# Reshaping a minibinder against glucosamine-6-phosphate deaminase

This site on glucosamine-6-phosphate deaminase, from a Planctomycetota bacterium, posed a problem of mixed chemistry. Its helices and loops placed aromatic and aliphatic side chains among polar and charged ones, so a binder had to cover greasy surface without stranding groups that needed water or a hydrogen-bond partner.

Target sequence: MKLIICEDRAEAAERLAGMLADAVKKEPRLKLGLSAGTTSLLAYAGLVRRWHEHGDFTFRYVTTFSTDEYTTLPPSDHRSTRYLMNTNLFCQVDLPREQTCIPRGDAADLDSECKAYDLLLDARDGLDVVVLGLGHNGHVGLNEPGSSAKSRTRLVDLTPSTVAAISGGERFKRVEEVPLKAITMGMADIIDAGRILLIACGVGKAEAVTRMCTARPGPANPSTLILHHPQLTVIVDRAAASGLDAEQIKKLH

Starting 67-residue minibinder: MKKVEKEPKSLEELAEILLKLQEEGNKEEFWKYVEWMQDNAIKLKGEFSLYLFEFGIDGKIKVKKLK

All structures and effects on binding came from computed models of the complex, and none was measured. Each round applied one or more swaps to the best binder so far, the running best.

## Round 1: W31F

Binder Trp31, in the second helix, lay against target Pro75, Ser76, Arg82, Tyr83 and Asn86. With W31F, predicted affinity rose sharply, and the swap was kept. The binder shifted, setting Phe31 against target His78 and Tyr83 and breaking the salt bridge from its Glu35 to target Arg97. The smaller ring may have seated more easily while preserving aromatic contact.

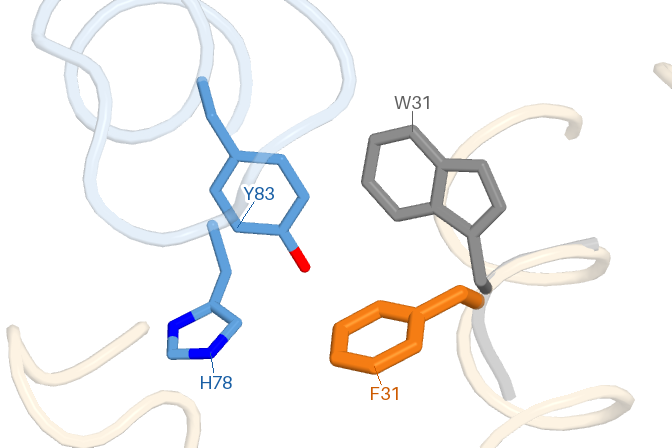
W31F beside target His78 and Tyr83, with the old binder laid onto the new pose (old side chain gray, new one orange, target residues blue). Here and below, any dashes link polar atoms that lie close in one sampled model; a bond that most other predictions lack is treated as absent in the text.

## Round 2: E35L

Binder Glu35, a helical turn along, only grazed target Ser76. The E35L variant, modelled with the target, seemed a far weaker binder and was dropped. Leu35 reached target Arg97 as the pose moved. Leucine can lie along an arginine but cannot balance its charge, though that alone hardly explained the loss.

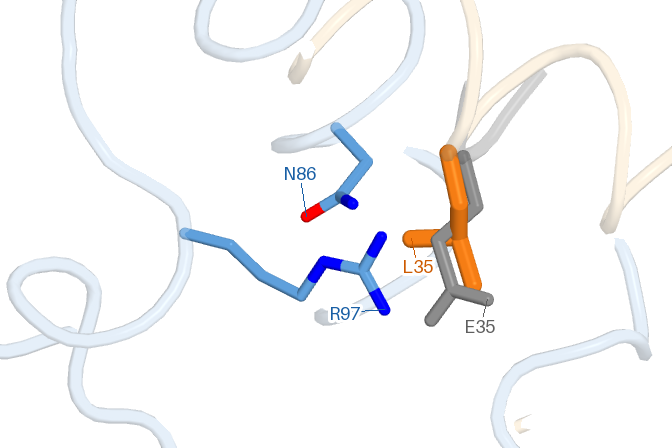
E35L near target Asn86 and Arg97, with the old binder laid onto the new pose.

## Round 3: K27Q and I57L

The binder's helical Lys27 had no steady partner, while its loop residue Ile57 touched target Leu84, Glu170 and Arg171. After both swaps, the binder showed a large predicted loss relative to the running best. In a shifted pose, Gln27 brushed target Ser76 and His78, and Leu57 left target Arg171 but gained a backbone hydrogen bond to His78. This round could not separate the two effects.

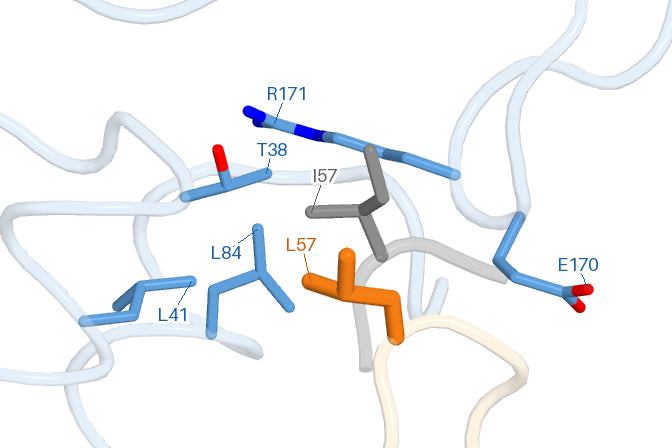
I57L among target Thr38, Leu41, Leu84, Glu170 and Arg171.

## Round 4: E54G

Binder Glu54, in the first strand, rested against target Ala45. E54G made computed affinity fall steeply, and no reliable pose emerged. Glycine removed the side chain and, being a poor strand former, may also have loosened the fold.

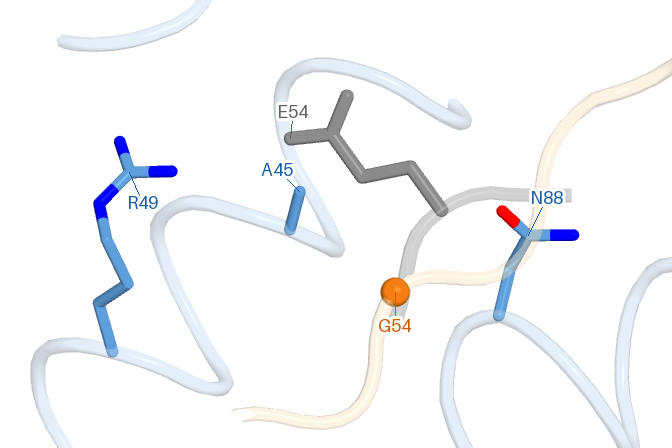
E54G near target Ala45, Arg49 and Asn88.

## Round 5: F55N

Binder Phe55, next along the strand, touched target Thr87 and made a backbone hydrogen bond to Asn88. The modelled F55N variant appeared far weaker and could not be placed with confidence. A small polar amide probably could not replace the ring's broad nonpolar surface.

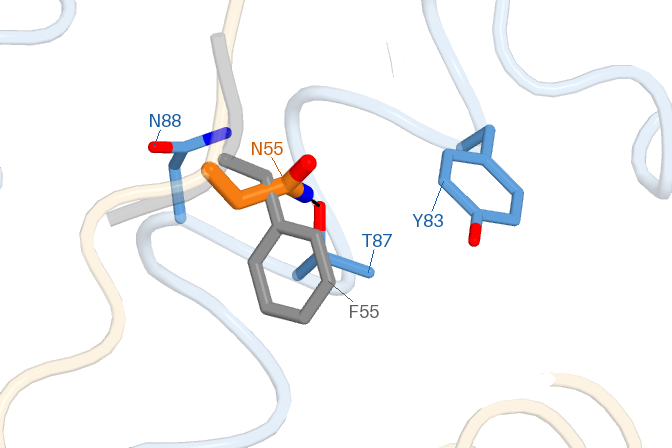
F55N near target Tyr83, Thr87 and Asn88.

## Round 6: K27Q

Binder Lys27, with no lasting target contact, was now swapped alone. After K27Q, predicted affinity dropped far below that of the running best. Gln27 skimmed target His78, and binder Phe31 moved from that histidine to target Pro75 and Ser76. The contacts did not explain why so peripheral a swap cost so much.

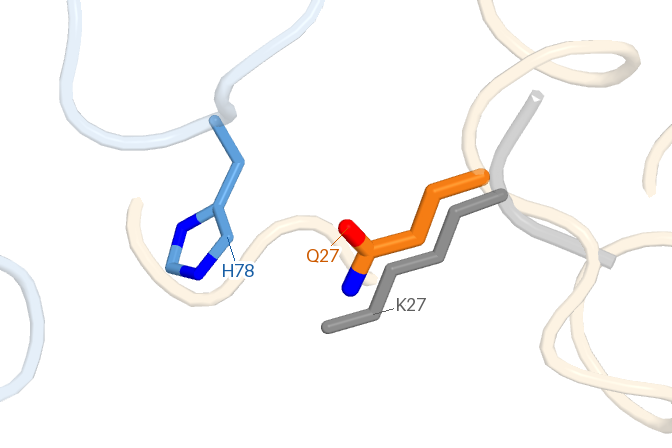
K27Q beside target His78, with the old binder laid onto the new pose.

## Round 7: L50K

Binder Leu50, late in the second helix, leaned on target His52. The binder was modified through L50K, and its expected affinity fell heavily. Lys50 found no steady partner, and the pose shifted. A charged side chain may have preferred solvent to the packing that leucine supplied.

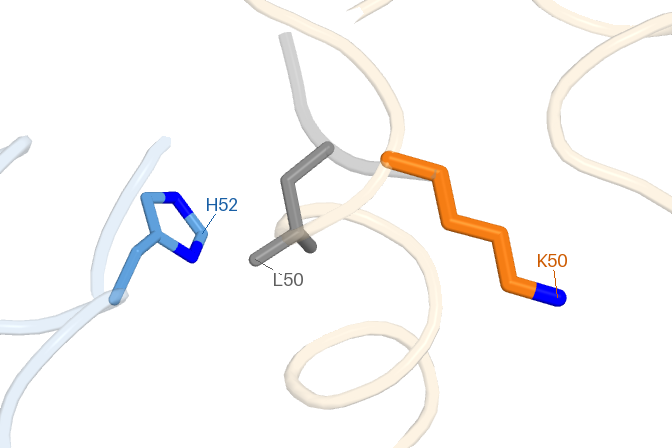
L50K beside target His52.

## Round 8: K27Q, E35L and G46K

In the binder's second helix, Lys27 and Gly46 lacked steady contacts, and Glu35 grazed target Ser76. The triple variant was modelled as a stronger binder and became the running best. Leu35 met target Arg97, Gln27 brushed target Ser76, Asp77 and His78, and Lys46 stayed unengaged. The pose shifted, bringing binder Phe30 onto target Tyr83.

K27Q and E35L had each fared badly alone. Replacing glycine may have steadied the helix enough to change their effect, but G46K was never isolated, so the gain belonged to the combination.

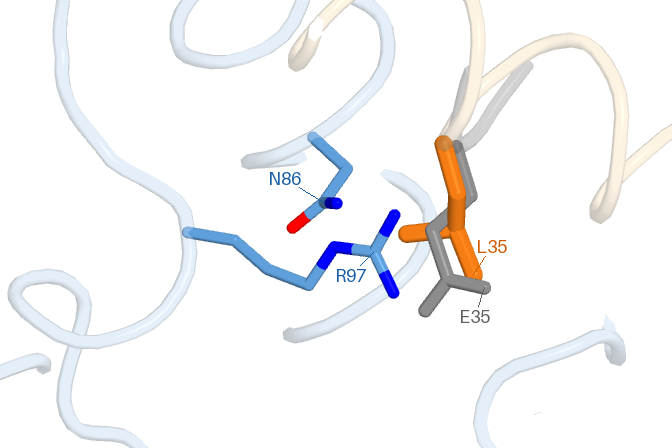
E35L near target Asn86 and Arg97, with the old binder laid onto the new pose.

## Round 9: I57L

Binder Ile57 now touched target Leu84 and Glu170, with a backbone hydrogen bond to His78. After I57L, predicted affinity was about level with the running best, which stayed unchanged. Leu57 lay against target Leu84, Glu170 and Arg171 without that bond. The two isomers seemed to fill this spot comparably.

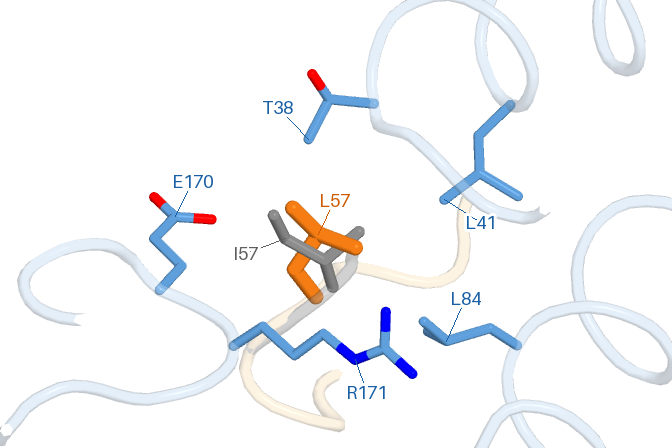
I57L among target Thr38, Leu41, Leu84, Glu170 and Arg171.

## Round 10: F48Q, L52E and I57L

The binder's helical Phe48 touched target His52, its strand residue Leu52 had no regular partner, and its Ile57 met target His78, Leu84 and Glu170. With these swaps, computed affinity plunged and the pose became uncertain. Since I57L alone had been neutral, the likelier causes were the lost ring or a new charge where Leu52 may have supported the fold.

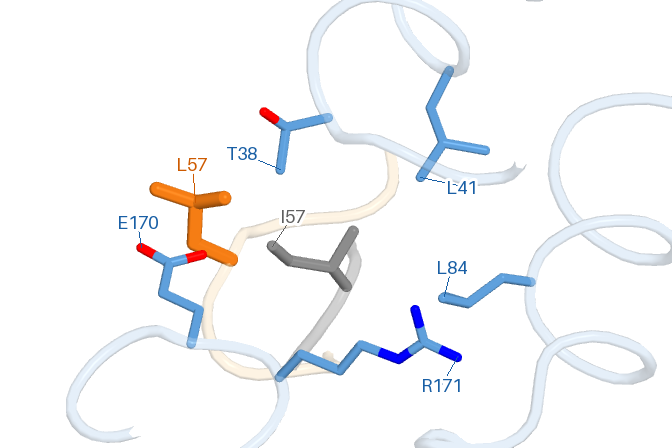
I57L among target Thr38, Leu41, Leu84, Glu170 and Arg171, with the variant laid onto the earlier pose.

## Round 11: L35M and F55L

Binder Leu35 lay along target Arg97, and binder Phe55 covered target Thr87, Cys91 and Gln92. The double variant looked far weaker in the model, with no dependable placement. Both swaps preserved nonpolar character, suggesting that shape mattered at one position or both.

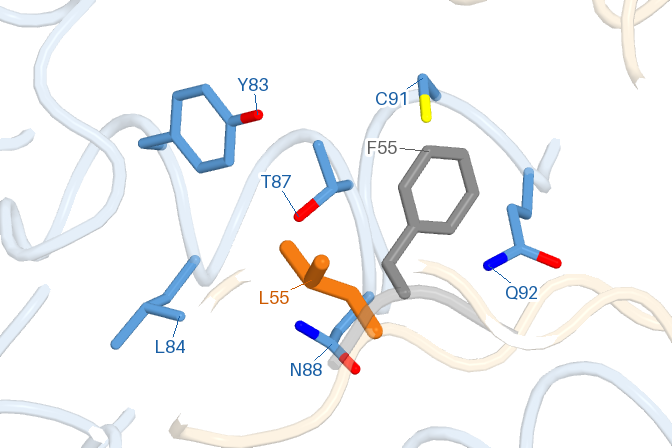
F55L among target Tyr83, Leu84, Thr87, Asn88, Cys91 and Gln92.

## Round 12: K45H, F48I and F53W

Binder Lys45 and Phe48 rested on target Trp51 and His52 respectively, while binder Phe53, in the first strand, just reached target Gln92. After the swaps, the binder showed a large predicted loss and no convincing pose. Shorter reach at 45, a branched helix residue at 48 or extra bulk at 53 could each have contributed.

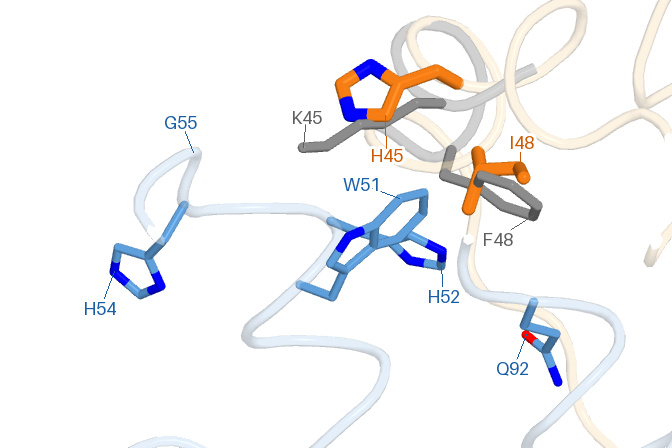
K45H and F48I near target Trp51, His52, His54, Gly55 and Gln92, with the variant laid onto the earlier pose.

## Round 13: E28H and F55L

The binder's helical Glu28 lightly touched target Ser76, and its Phe55 covered target Thr87, Cys91 and Gln92. This pair of swaps sent expected affinity sharply down and left the pose unresolved. F55L was the common factor with round 11, which cast suspicion on the missing ring without isolating it.

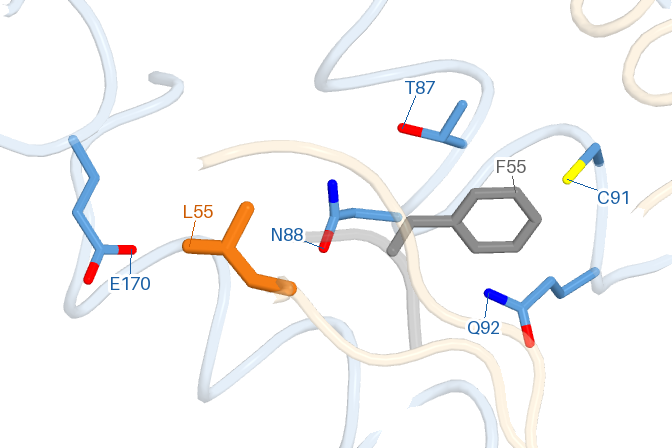
F55L near target Thr87, Asn88, Cys91, Gln92 and Glu170, with the variant laid onto the earlier pose.

## Round 14: S49K and I57L

The binder's helical Ser49 had no steady contact, and its Ile57 still met target His78, Leu84 and Glu170. The modelled variant seemed a stronger binder, and both swaps were carried forward. Lys49 grazed target His52 and Glu53, Leu57 added target Arg171, and binder Lys45 gained a hydrogen bond to the backbone of target His54. Comparison with round 9 pointed to S49K, at least alongside Leu57, perhaps through attraction to target Glu53.

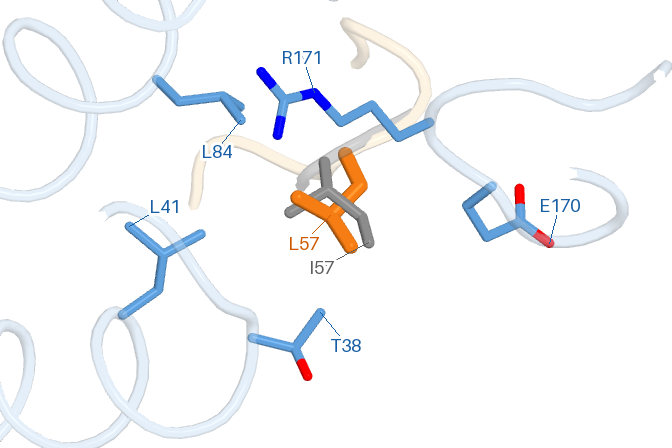
I57L among target Thr38, Leu41, Leu84, Glu170 and Arg171.

## Round 15: L57W

Binder Leu57 sat against target Leu84, Glu170 and Arg171, with a backbone hydrogen bond to His78. After L57W, the binder showed a predicted loss relative to the running best. Trp57 kept those contacts, reached target Thr38 and Leu41, and hydrogen-bonded to Glu170. The added contacts did not explain the decline, though the bulky indole may have strained the loop.

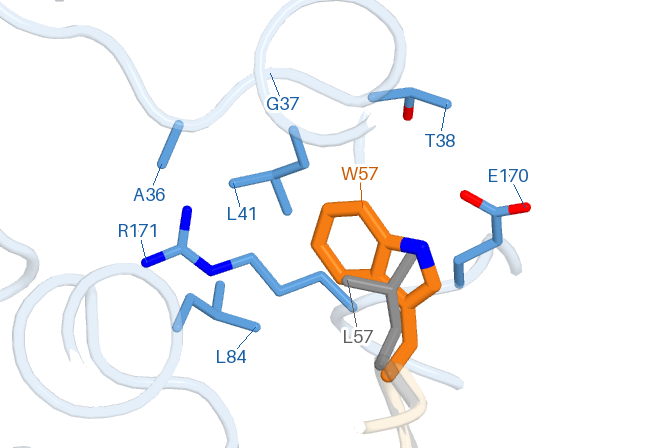
L57W among target Ala36, Gly37, Thr38, Leu41, Leu84, Glu170 and Arg171.

## Round 16: F31I and F55Y

Binder Phe31 by now nestled among target Pro75, Ser76, Arg82, Tyr83 and Asn86, and binder Phe55 touched target Thr87 and Cys91. With both replaced, computed affinity fell steeply and no trustworthy pose remained. Isoleucine may have lacked the necessary flat face, or tyrosine's hydroxyl may have been hard to accommodate.

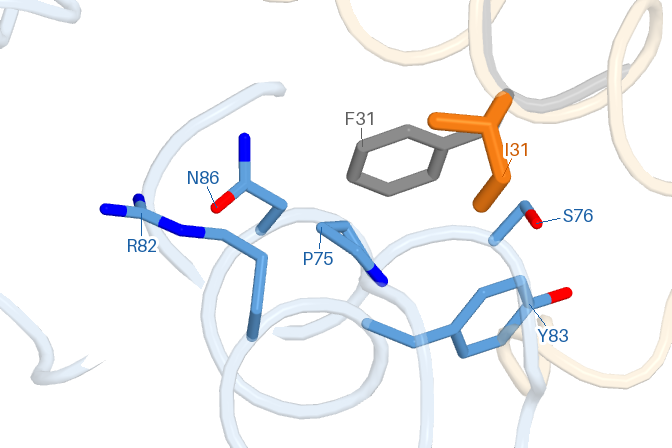
F31I among target Pro75, Ser76, Arg82, Tyr83 and Asn86, with the variant laid onto the earlier pose.

## Round 17: F31Y, Q38I and K49H

Binder Phe31 occupied the same patch, and binder Lys49 grazed target His52 and Glu53. The binder's helical Gln38 hydrogen-bonded to target Asn86 and the Leu95 backbone while touching Phe90, Cys91 and Arg97. The variant was modelled as far weaker and was dropped. Ile38 kept the packing but could not form those bonds, Tyr31 left target Arg82 and hydrogen-bonded to Asn86, and His49 made no lasting contact. Losing the glutamine's bonds was a plausible cause, though not an isolated one.

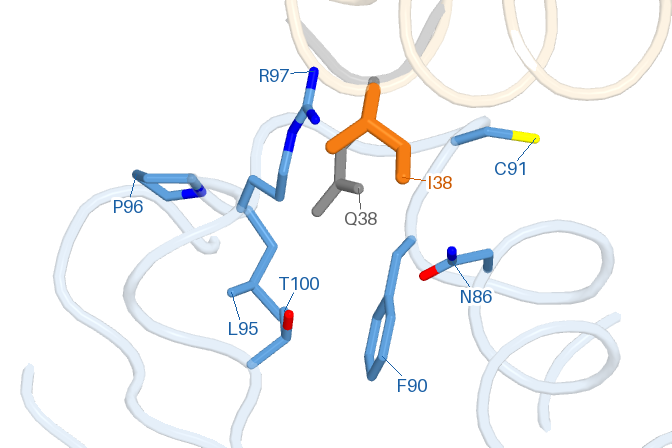
Q38I among target Asn86, Phe90, Cys91, Leu95, Pro96, Arg97 and Thr100.

## The final design

The round 14 design was the best overall. It carried K27Q, W31F, E35L, G46K, S49K and I57L, had a confidently modelled interface, and was predicted to bind far better than the start.

Final sequence: MKKVEKEPKSLEELAEILLKLQEEGNQEEFFKYVLWMQDNAIKLKKEFKLYLFEFGLDGKIKVKKLK

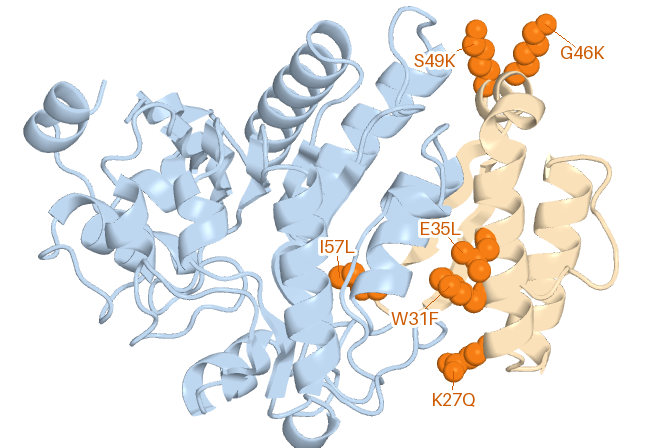
The final complex, with the target pale blue, the binder pale orange and side chains that differ from the start as orange spheres.

## What this target wants from a binder

The predictions favored phenylalanine at binder position 31, against target Tyr83 and its neighbors, and at 55, over target Thr87 and Cys91. At binder position 57 they favored leucine or isoleucine against target Leu84. The best model also kept binder Gln38 bonded to target Asn86 and Leu95, binder Lys45 and Phe48 against target Trp51 and His52, and binder Asp39 paired with target Arg97, although none of these was tested alone. Lysine at binder position 49 appeared helpful, while binder Gln27, Leu35 and Lys46 earned support only as a set.

The predictions disfavored tryptophan at binder positions 31 and 57, glycine at 54 and lysine at 50. Every variant that replaced binder Phe55, alone or with other swaps, lost a reliable pose, which made that ring the clearest feature to preserve.